# Fitting a two-helix minibinder to a bacterial phosphoesterase

The surface covered by the binder is a largely helical patch on a bacterial calcineurin-like phosphoesterase domain-containing protein. It offers aromatic rings and small hydroxyl side chains in the middle, with charged groups around the rim. A minibinder of 75 residues lays two helices across it. All structures and binding outcomes here come from a model, and none has been measured.

Target sequence: MKILAIADEESKSLWEFYDRSKLEDVELIISCGDLDPHYLSFLTTLSSVPVLYVHGNHDGKYDRVPPDGCICIEDQIYVHNGIRILGLGGSMRYNAGKHQYTEWQMKQRVAKLRFQIFRKRGFDILVTHAPAYQLNDGRDLTHQGFQVFRNLIEKYKPKYFLHGHVHLSYGGNHKRYDKYQNTHIINAFEKCMFEFEAENPKDSLSGF

Starting binder: SLLRELRRQRRKLLLFLSRAIEQFARLLRRIERAGGGGISEEDREEVADYIRYIRPFIRAYIAVDAEYRRELRRS

Here is the predicted structure of the unmutated complex.
């Protein structure tokens, strides 16, 4: 399954020019937040594939202008073709703004998902806005990752962890691709195309 | 088929543009009703936002409509 991950900065090549070939063979689009909601709506006009999203810390506008034709996956495990996708948006709190959480608030949020995660027998993709603690995160409070996201990765071992928030455009030491244990980590800044293993997800889960 | 996909895209773009124009018209009427104090910073930002996002949708509609009409003549 070919997946397009996006975050933080709209791609001019996708938004300013009509070109269907750029989304050829894409089967799913996942937004990790901090994107103009009209940009997400625009992508639904280029392709008939699902557009899933979580919120970034700058996405207060989404309450007034939700992205038309897109699916919010906050606080749920969304299943697409047998692939289990857990959504947890927001950043570490640095002011009174929306979509910002203390570590404690994020832990409570994850605790409320315990039954859903148990029923789904885990998840295959973790989708967040903020990074996980010390997994390609920033040193400042605003860009510090959540410890509870690292704990989720360690416990449930998803194949992929997709995040944004840490921008790659400024020549820092941050990586688009990383790996922690057996989990592939992708910073979705602007756009990133990747292939999810296309085996039957039911057969993969039956290995219990 | 290509023709079916172009028809779907053309329809979605037109519906989006229709709603965006209606929303913008409502914004302009709100500004007019506020009277002679000038536009607020919030209203100015909404106008600028509309201009930024509407242009890609207009360009896409024109391109899709032209391609759709070409494919229709081939069929």
């Amino acid at each position: 399954m070919k997946i397009l991950a996006i975050a933080d900065e709209e791609s001019k090549s996708l938004w300013e020019f009509y070109d269907r070939s750029k989304l050829e063979d894409v089967e799913l689009i996942i937004s990790c937040g901090d994107l103009d909601p009209h940009y997400l709506s625009f992508l639904t006009t280029l392709s008939s594939v699902p557009v899933l999203y979580v919120h970034g810390n700058h996405d207060g506008k989404y309450d007034r202008v939700p992205p038309d034709g897109c699916i919010c996956i906050e606080d749920q495990i969304y299943v697409h073709n047998g692939i289990r996708i857990l959504g947890l948006g927001g950043s570490m709190r640095y002011n009174a703004g929306k979509h910002q959480y203390t570590e404690w608030q994020m832990k409570q949020r994850v605790a409320k998902l315990r039954f859903q995660i148990f029923r789904k027998r885990g998840f295959d993709i973790l989708v967040t806005h903020a990074p996980a603690y010390q997994l390609n995160d920033g040193r400042d409070l605003t860009h510090q990752g959540f410890q509870v996201f690292r704990n989720l990765i360690e416990k449930y071992k998803p194949k992929y962890f997709l995040h944004g928030h840490v921008h790659l455009s400024y020549g820092g030491n941050h990586k688009r691709y990383d790996k922690y244990q057996n989990t592939h980590i992708i910073n979705a800044f602007e756009k990133c195309m990747f292939e999810f293993e296309a085996e039957n997800p039911k057969d993969s889960l039956s290995g219990f | 088929s290509l023709l079916r996909e172009l028809r779907r895209q053309r329809r979605k773009l037109l519906l989006f543009l229709s709603r965006a124009i209606e929303q913008f018209a409502r914004l302009l009427r709100r500004i007019e009703r506020a009277g002679g104090g000038g536009i607020s910073e919030e209203d100015r930002e909404e106008v600028a936002d509309y201009i930024r996002y509407i242009r890609p949708f207009i360009r896409a509609y024109i391109a899709v409509d032209a391609e759709y009409r070409r494919e229709l003549r081939r069929s």

Each design makes replacements in the parent sequence, meaning the best binder so far, and is compared with it. Residues belong to the binder unless marked as the target's.

## 1. p.Leu2Ile/p.Glu46Ile/p.Pro56Asp

Leu2 in the first helix grazes target Arg20. In the second helix, Glu46 has no lasting contact, while Pro56 rests on target Trp15 and Phe42. Computed binding goes down sharply, and the model cannot place the binder with confidence. Setting a carboxylate against aromatic rings is a plausible cause, though the three replacements cannot be separated.

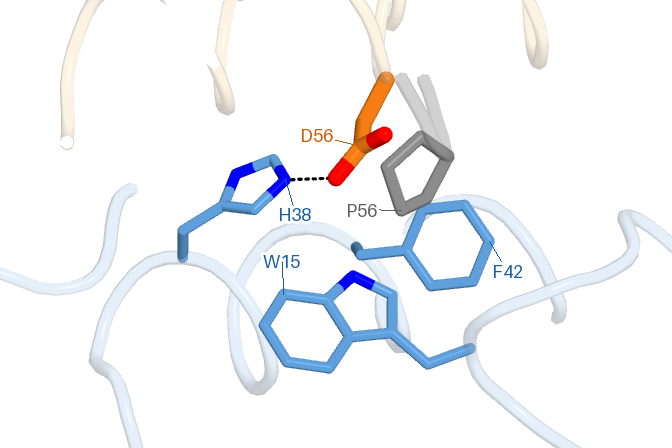
Close-up of p.Pro56Asp, with the old side chain in gray, the new one in orange, and target Trp15, His38 and Phe42 in blue. Only one of the repeated predictions is pictured each time, with dashes for its possible hydrogen bonds; some don't hold up in repeat predictions, and the text doesn't count them.

## 2. p.Arg19Lys

Arg19, in the first helix, forms a salt bridge with target Asp68. The design is more likely to bind, by the model, and becomes the parent sequence. Lys19 makes the same bridge. Its smaller charged group may fit the site more easily, but the contacts do not explain the gain.

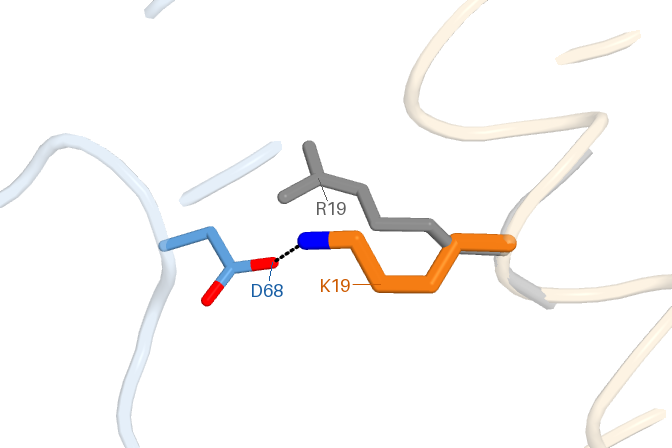
p.Arg19Lys beside target Asp68.

## 3. p.Asp49Arg/p.Leu72Arg

Both positions lie in the second helix, where Asp49 pairs with target Lys61 and Leu72 makes no regular contact. Computed binding drops steeply. Neither arginine finds a stable partner, and Gln9 loses its hydrogen bond to target Tyr18. The charge reversal next to the target's lysine is the likelier culprit.

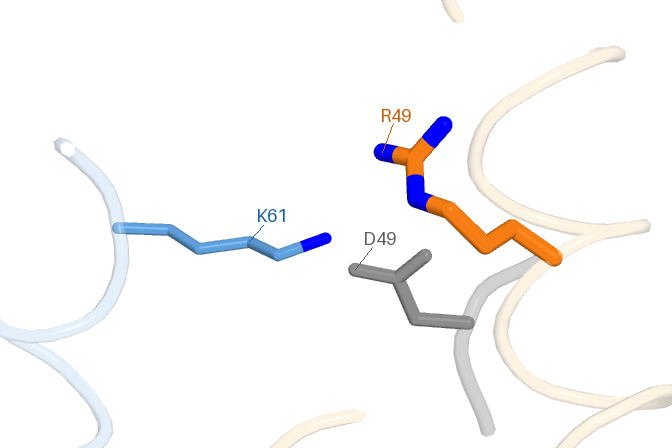
p.Asp49Arg with target Lys61.

## 4. p.Gly38Arg

Gly38 sits in the loop joining the helices, with no persistent target contact. By the model, this design is much less likely to bind. Arg38 also lacks a partner, but elsewhere Tyr53 settles against target Asp36 and the bridge from Asp49 to target Lys61 disappears. Glycine allows backbone angles that other residues resist, so losing it may shift the helices.

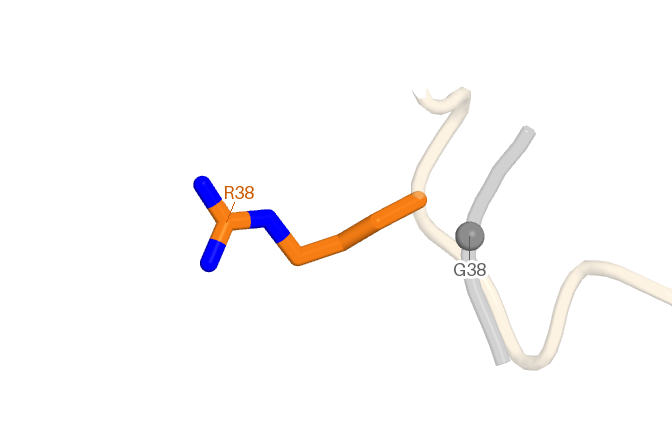
p.Gly38Arg, with the old binder overlaid on the new pose and no target residue near enough to draw.

## 5. p.Asp49Arg/p.Tyr61Phe

The replacement of Asp49, partner of target Lys61, now comes with removal of the hydroxyl from Tyr61, a second-helix residue without a stable contact. Computed binding goes far down, and no reliable pose emerges. The reversed charge is again the suspect, although Phe61 may contribute.

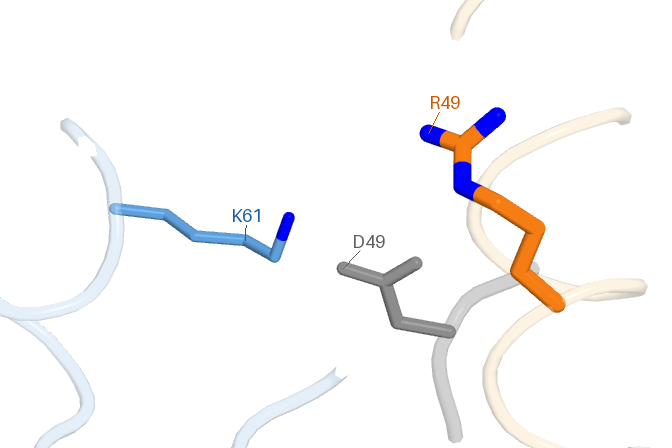
p.Asp49Arg shown near target Lys61.

## 6. p.Asp49Arg

Here the aspartate that bridges to target Lys61 is replaced alone. The binder is far less likely to bind, by the model, and its placement is uncertain. This replacement is therefore enough to account for the losses in designs 3 and 5. Presumably a long, positive side chain is unwelcome so near the target's lysine.

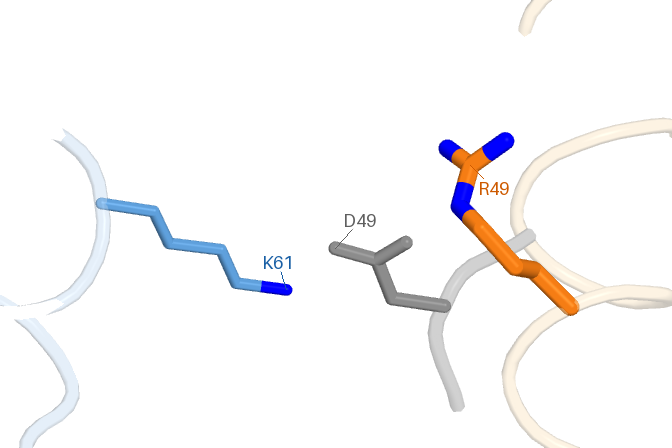
The single replacement p.Asp49Arg and target Lys61.

## 7. p.Glu5Lys/p.Lys12Pro

In the first helix, Glu5 brushes target Ser48 and Lys12 donates a hydrogen bond to target Thr44. Computed binding falls heavily, leaving no trustworthy pose. Proline lacks the backbone NH needed within a helix, so Pro12 probably distorts this stretch of the binding face. The effect of Lys5 is unresolved.

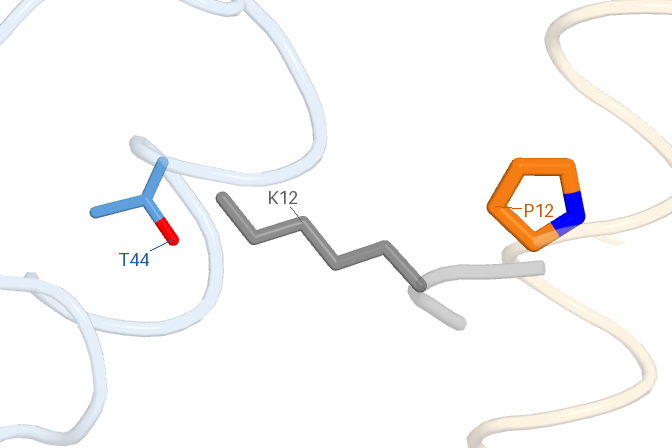
p.Lys12Pro next to target Thr44.

## 8. p.Phe16Tyr/p.Ala48Arg/p.Asp49Arg

Phe16, midway along the first helix, lies against target Ser41, Thr45 and Asp68. Ala48 has no regular partner, and its neighbor Asp49 pairs with target Lys61. The model makes this design much less likely to bind.

Tyr16 keeps the ring's packing, and Arg48 engages nothing consistently. Arg49 bridges to target Asp36 but sits near the like charge of target Lys61. Gln23 and Tyr53 gain hydrogen bonds to target His38 and Asp36, respectively, while Lys12 and Phe57 lose contacts. Since Arg49 is damaging alone, the result says little about Tyr16.

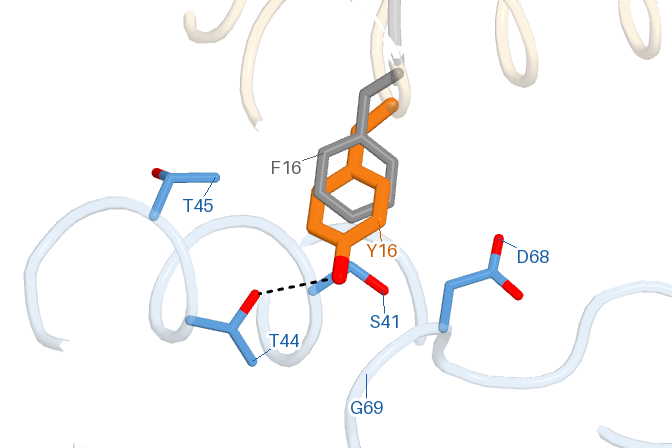
p.Phe16Tyr among target Ser41, Thr44, Thr45, Asp68 and Gly69.

## 9. p.Glu41Pro/p.Asp49Arg

Glu41, at the start of the second helix, makes no lasting contact, whereas Asp49 bridges to target Lys61. Once more, computed binding goes down a long way. Neither new residue holds on to the target, and Lys12 loses its bond to target Thr44. Proline is often tolerated in a helix's first turn, but here it does not offset Arg49.

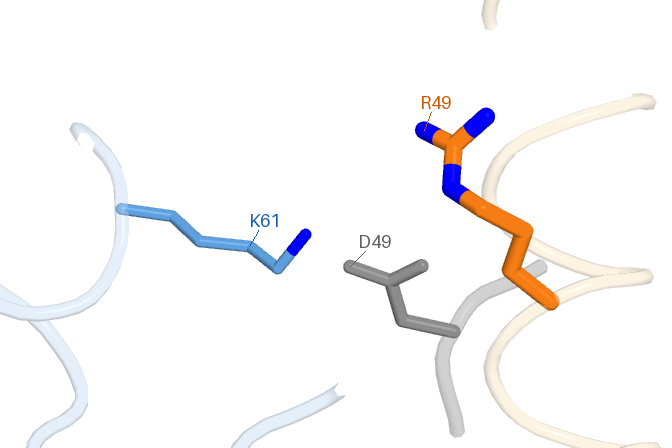
p.Asp49Arg alongside target Lys61.

## 10. p.Lys12Arg/p.Asp49Glu/p.Arg52Ser

Lys12 hydrogen-bonds to target Thr44, while along the second helix Asp49 and Arg52 form salt bridges with target Lys61 and Asp36, respectively. The design is less likely to bind, by the model.

Arg12 bonds to the backbone of target Thr44 and leans on target Thr45, whose backbone loses a bond from Gln9. Glu49 preserves its bridge, but Ser52, short and neutral, has no steady partner. Losing that charge pair may explain the decline, though no design tests it alone.

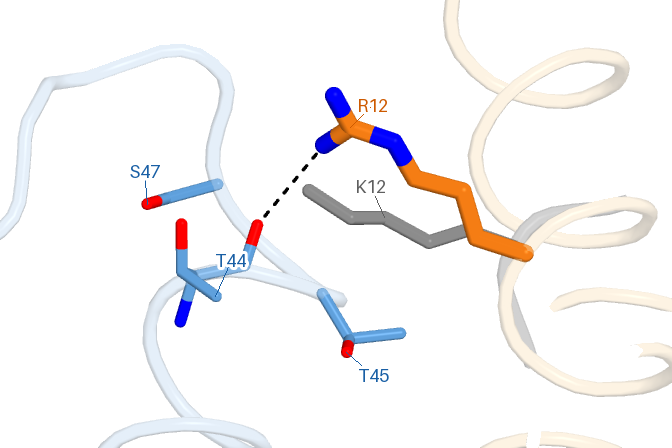
p.Lys12Arg near target Thr44, Thr45 and Ser47.

## 11. p.Phe16Asn/p.Glu67Pro

The ring of Phe16 covers target Ser41, Thr45 and Asp68, and Glu67, late in the second helix, pairs with target Arg20. Computed binding goes down greatly. Asn16 only skims the surface that the ring filled, Pro67 loses the salt bridge, and Phe57 leaves target Ser41. Lost packing, lost charge and a proline within a helix could each contribute.

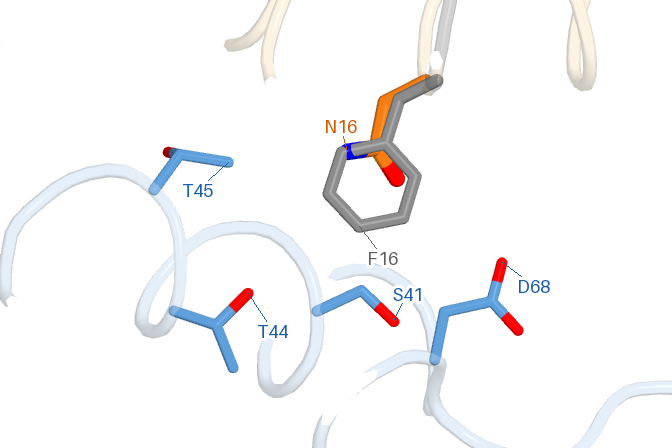
p.Phe16Asn facing target Ser41, Thr44, Thr45 and Asp68.

## 12. p.Lys12Leu/p.Phe16Tyr/p.Pro56Leu

Lys12 bonds to target Thr44, Phe16 rests on target Ser41, Thr45 and Asp68, and Pro56 meets target Trp15 and Phe42. Computed binding goes up, and all three replacements enter the parent sequence.

Leu12 makes only light contact with target Thr44 and Thr45, but Tyr16 keeps its packing and takes over hydrogen bonding to target Thr44. Leu56 lies on the same rings as the proline did and probably makes a more regular helix. Arg8 gains a bond to the backbone of target Thr45, Gln9 bonds to target Arg20, and Leu13 reaches target Tyr18.

Phe57 and Ala60 give up some packing, and the bridge from Asp49 to target Lys61 vanishes. That bridge is thus dispensable here, suggesting that Arg49 does harm beyond simply breaking it.

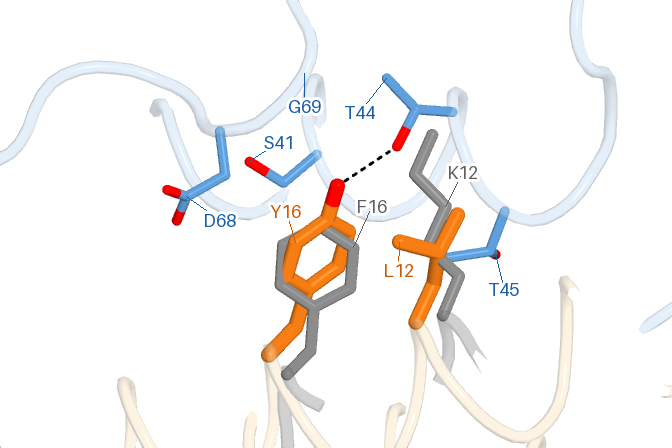
p.Phe16Tyr and p.Lys12Leu with target Ser41, Thr44, Thr45, Asp68 and Gly69.

## 13. p.Phe57Ser

Phe57, in the second helix, sits against target His38 and Phe42. Computed binding is essentially unchanged, so the parent sequence keeps phenylalanine. Ser57 hardly reaches target Phe42, and Tyr16 loses its hydrogen bond. However, Tyr53 moves from target Asp36 and Tyr39 onto target Trp15 and Phe42, perhaps making up for the missing ring.

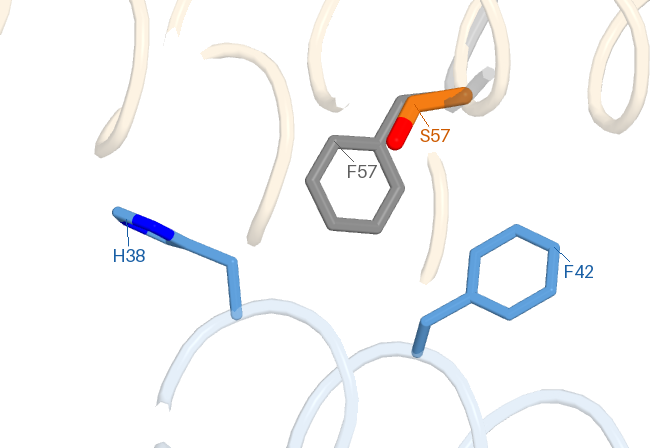
p.Phe57Ser opposite target His38 and Phe42.

## 14. p.Arg8Thr/p.Gln23Asn

Arg8 bonds to the backbone of target Thr44 and Thr45 and lies against target Ser48. Farther along the first helix, Gln23 bonds to target His38 and contacts target Val65. By the model, the shorter pair is far less likely to bind.

Thr8 has no stable contact, and Asn23 merely grazes target Val65. Gln9 also parts from target Arg20, and Leu56 from target Phe42. Reach appears to matter, although the loss cannot be divided between the two positions.

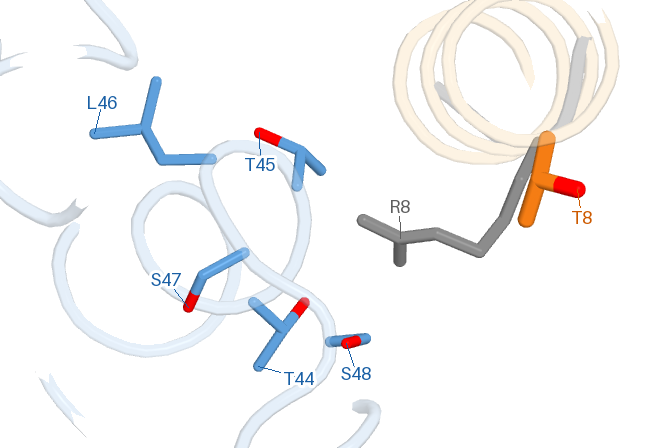
p.Arg8Thr beside target Thr44, Thr45, Leu46, Ser47 and Ser48.

## 15. p.Tyr53Ala/p.Leu72Arg

Tyr53 hydrogen-bonds to target Glu10 and packs against target Asp36, His38 and Tyr39, while Leu72 has no regular contact. This design is more likely to bind, by the model, and both replacements are carried forward.

Ala53 nestles against target Trp15 and His38. Arg52 regains its bridge to target Asp36, Leu13 reaches target Phe42, and Leu56 trades target Phe42 for target Glu16. Removing a bulky ring may let the helix seat better. Arg72 has no steady partner, but an indirect contribution remains possible.

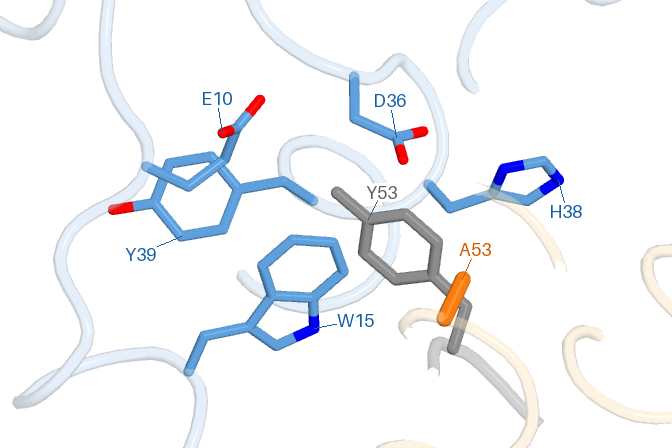
p.Tyr53Ala amid target Glu10, Trp15, Asp36, His38 and Tyr39.

## 16. p.Gln9Leu

Gln9, in the first helix, lies on target Tyr18 and Arg20 and hydrogen-bonds to both target Arg20 and the backbone of target Thr45. Computed binding goes down sharply. Leu9 packs against target Thr45 and Leu46 but cannot make those bonds. Arg8 and Tyr16 lose their bonds to target Thr44, and Leu13 leaves target Tyr18. The glutamine amide seems to hold the whole helix in register.

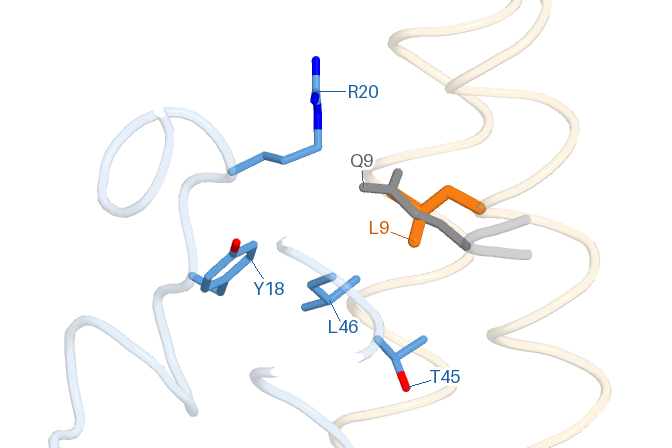
p.Gln9Leu with target Tyr18, Arg20, Thr45 and Leu46.

## 17. p.Leu12Lys/p.Leu56Pro

These replacements restore two starting residues. In the parent sequence, Leu12 brushes target Thr44 and Thr45, and Leu56 rests on target Trp15 and Glu16. The result is much less likely to bind, by the model.

Lys12 bonds to the backbone of target Thr44, and Pro56 returns to target Trp15 and Phe42. Ala60 and Ala63 gain packing, but Arg8 loses both backbone bonds and Gln9 slips off target Tyr18. Lys12 may compete with Arg8, or Pro56 may bend the second helix. Since Tyr16 remains, at least one of the leucines matters in this background.

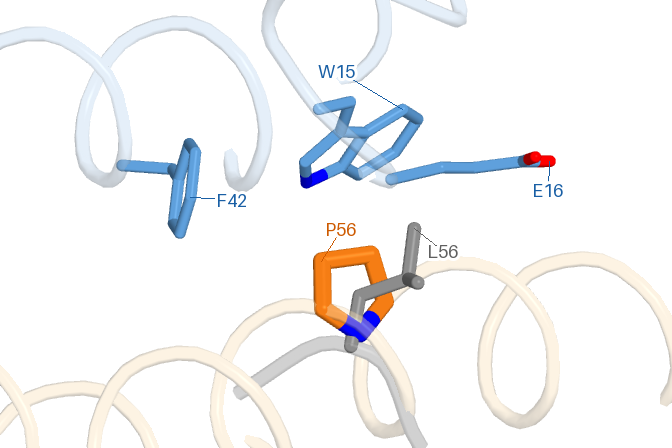
p.Leu56Pro against target Trp15, Glu16 and Phe42.

## What the predictions favor

Design 15 is the best overall, with a confidently modelled interface and computed binding far above that of the start. It carries p.Lys12Leu/p.Phe16Tyr/p.Arg19Lys/p.Tyr53Ala/p.Pro56Leu/p.Leu72Arg.

Final binder: SLLRELRRQRRLLLLYLSKAIEQFARLLRRIERAGGGGISEEDREEVADYIRAIRLFIRAYIAVDAEYRRERRRS

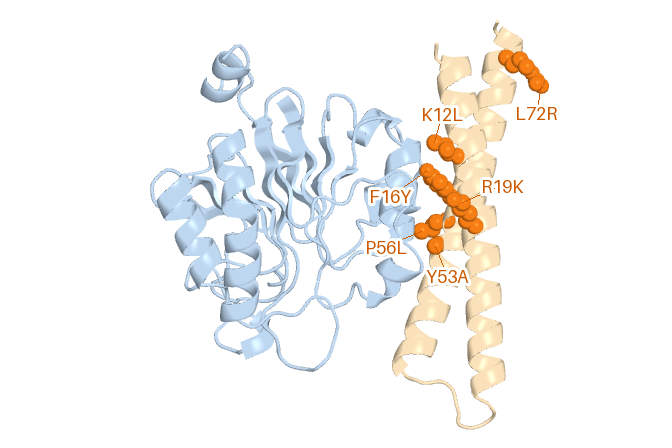
The final complex, with the target in pale blue, the binder in pale orange, and side chains that differ from the start as orange spheres.

On the first helix, the predictions favor polar side chains with enough reach: Gln9 for target Arg20 and the Thr45 backbone, and probably Arg8 for the backbone of target Thr44 and Thr45 and Gln23 for target His38. Leu13 and an aromatic ring at 16 supply packing, with tyrosine adding a bond to target Thr44. Lysine is preferred over arginine at 19, opposite target Asp68.

On the second helix, the favored design presents a small Ala53 and a nonpolar Leu56 to target Trp15, the latter tested together with Leu12. Ala60 and Val64 cover target Tyr18, while the ring at 57 appears optional, at least with Tyr53 present. Around the rim, Arg52 pairs with target Glu10 and Asp36, Glu46 with target Arg64, and Glu67 with target Arg20.

The clearest things to avoid, by the model, are arginine at 49, arginine in place of loop Gly38, and leucine in place of Gln9. Evidence from combined replacements also argues against prolines within the contact helices and against shortening the side chains that reach the target's polar groups.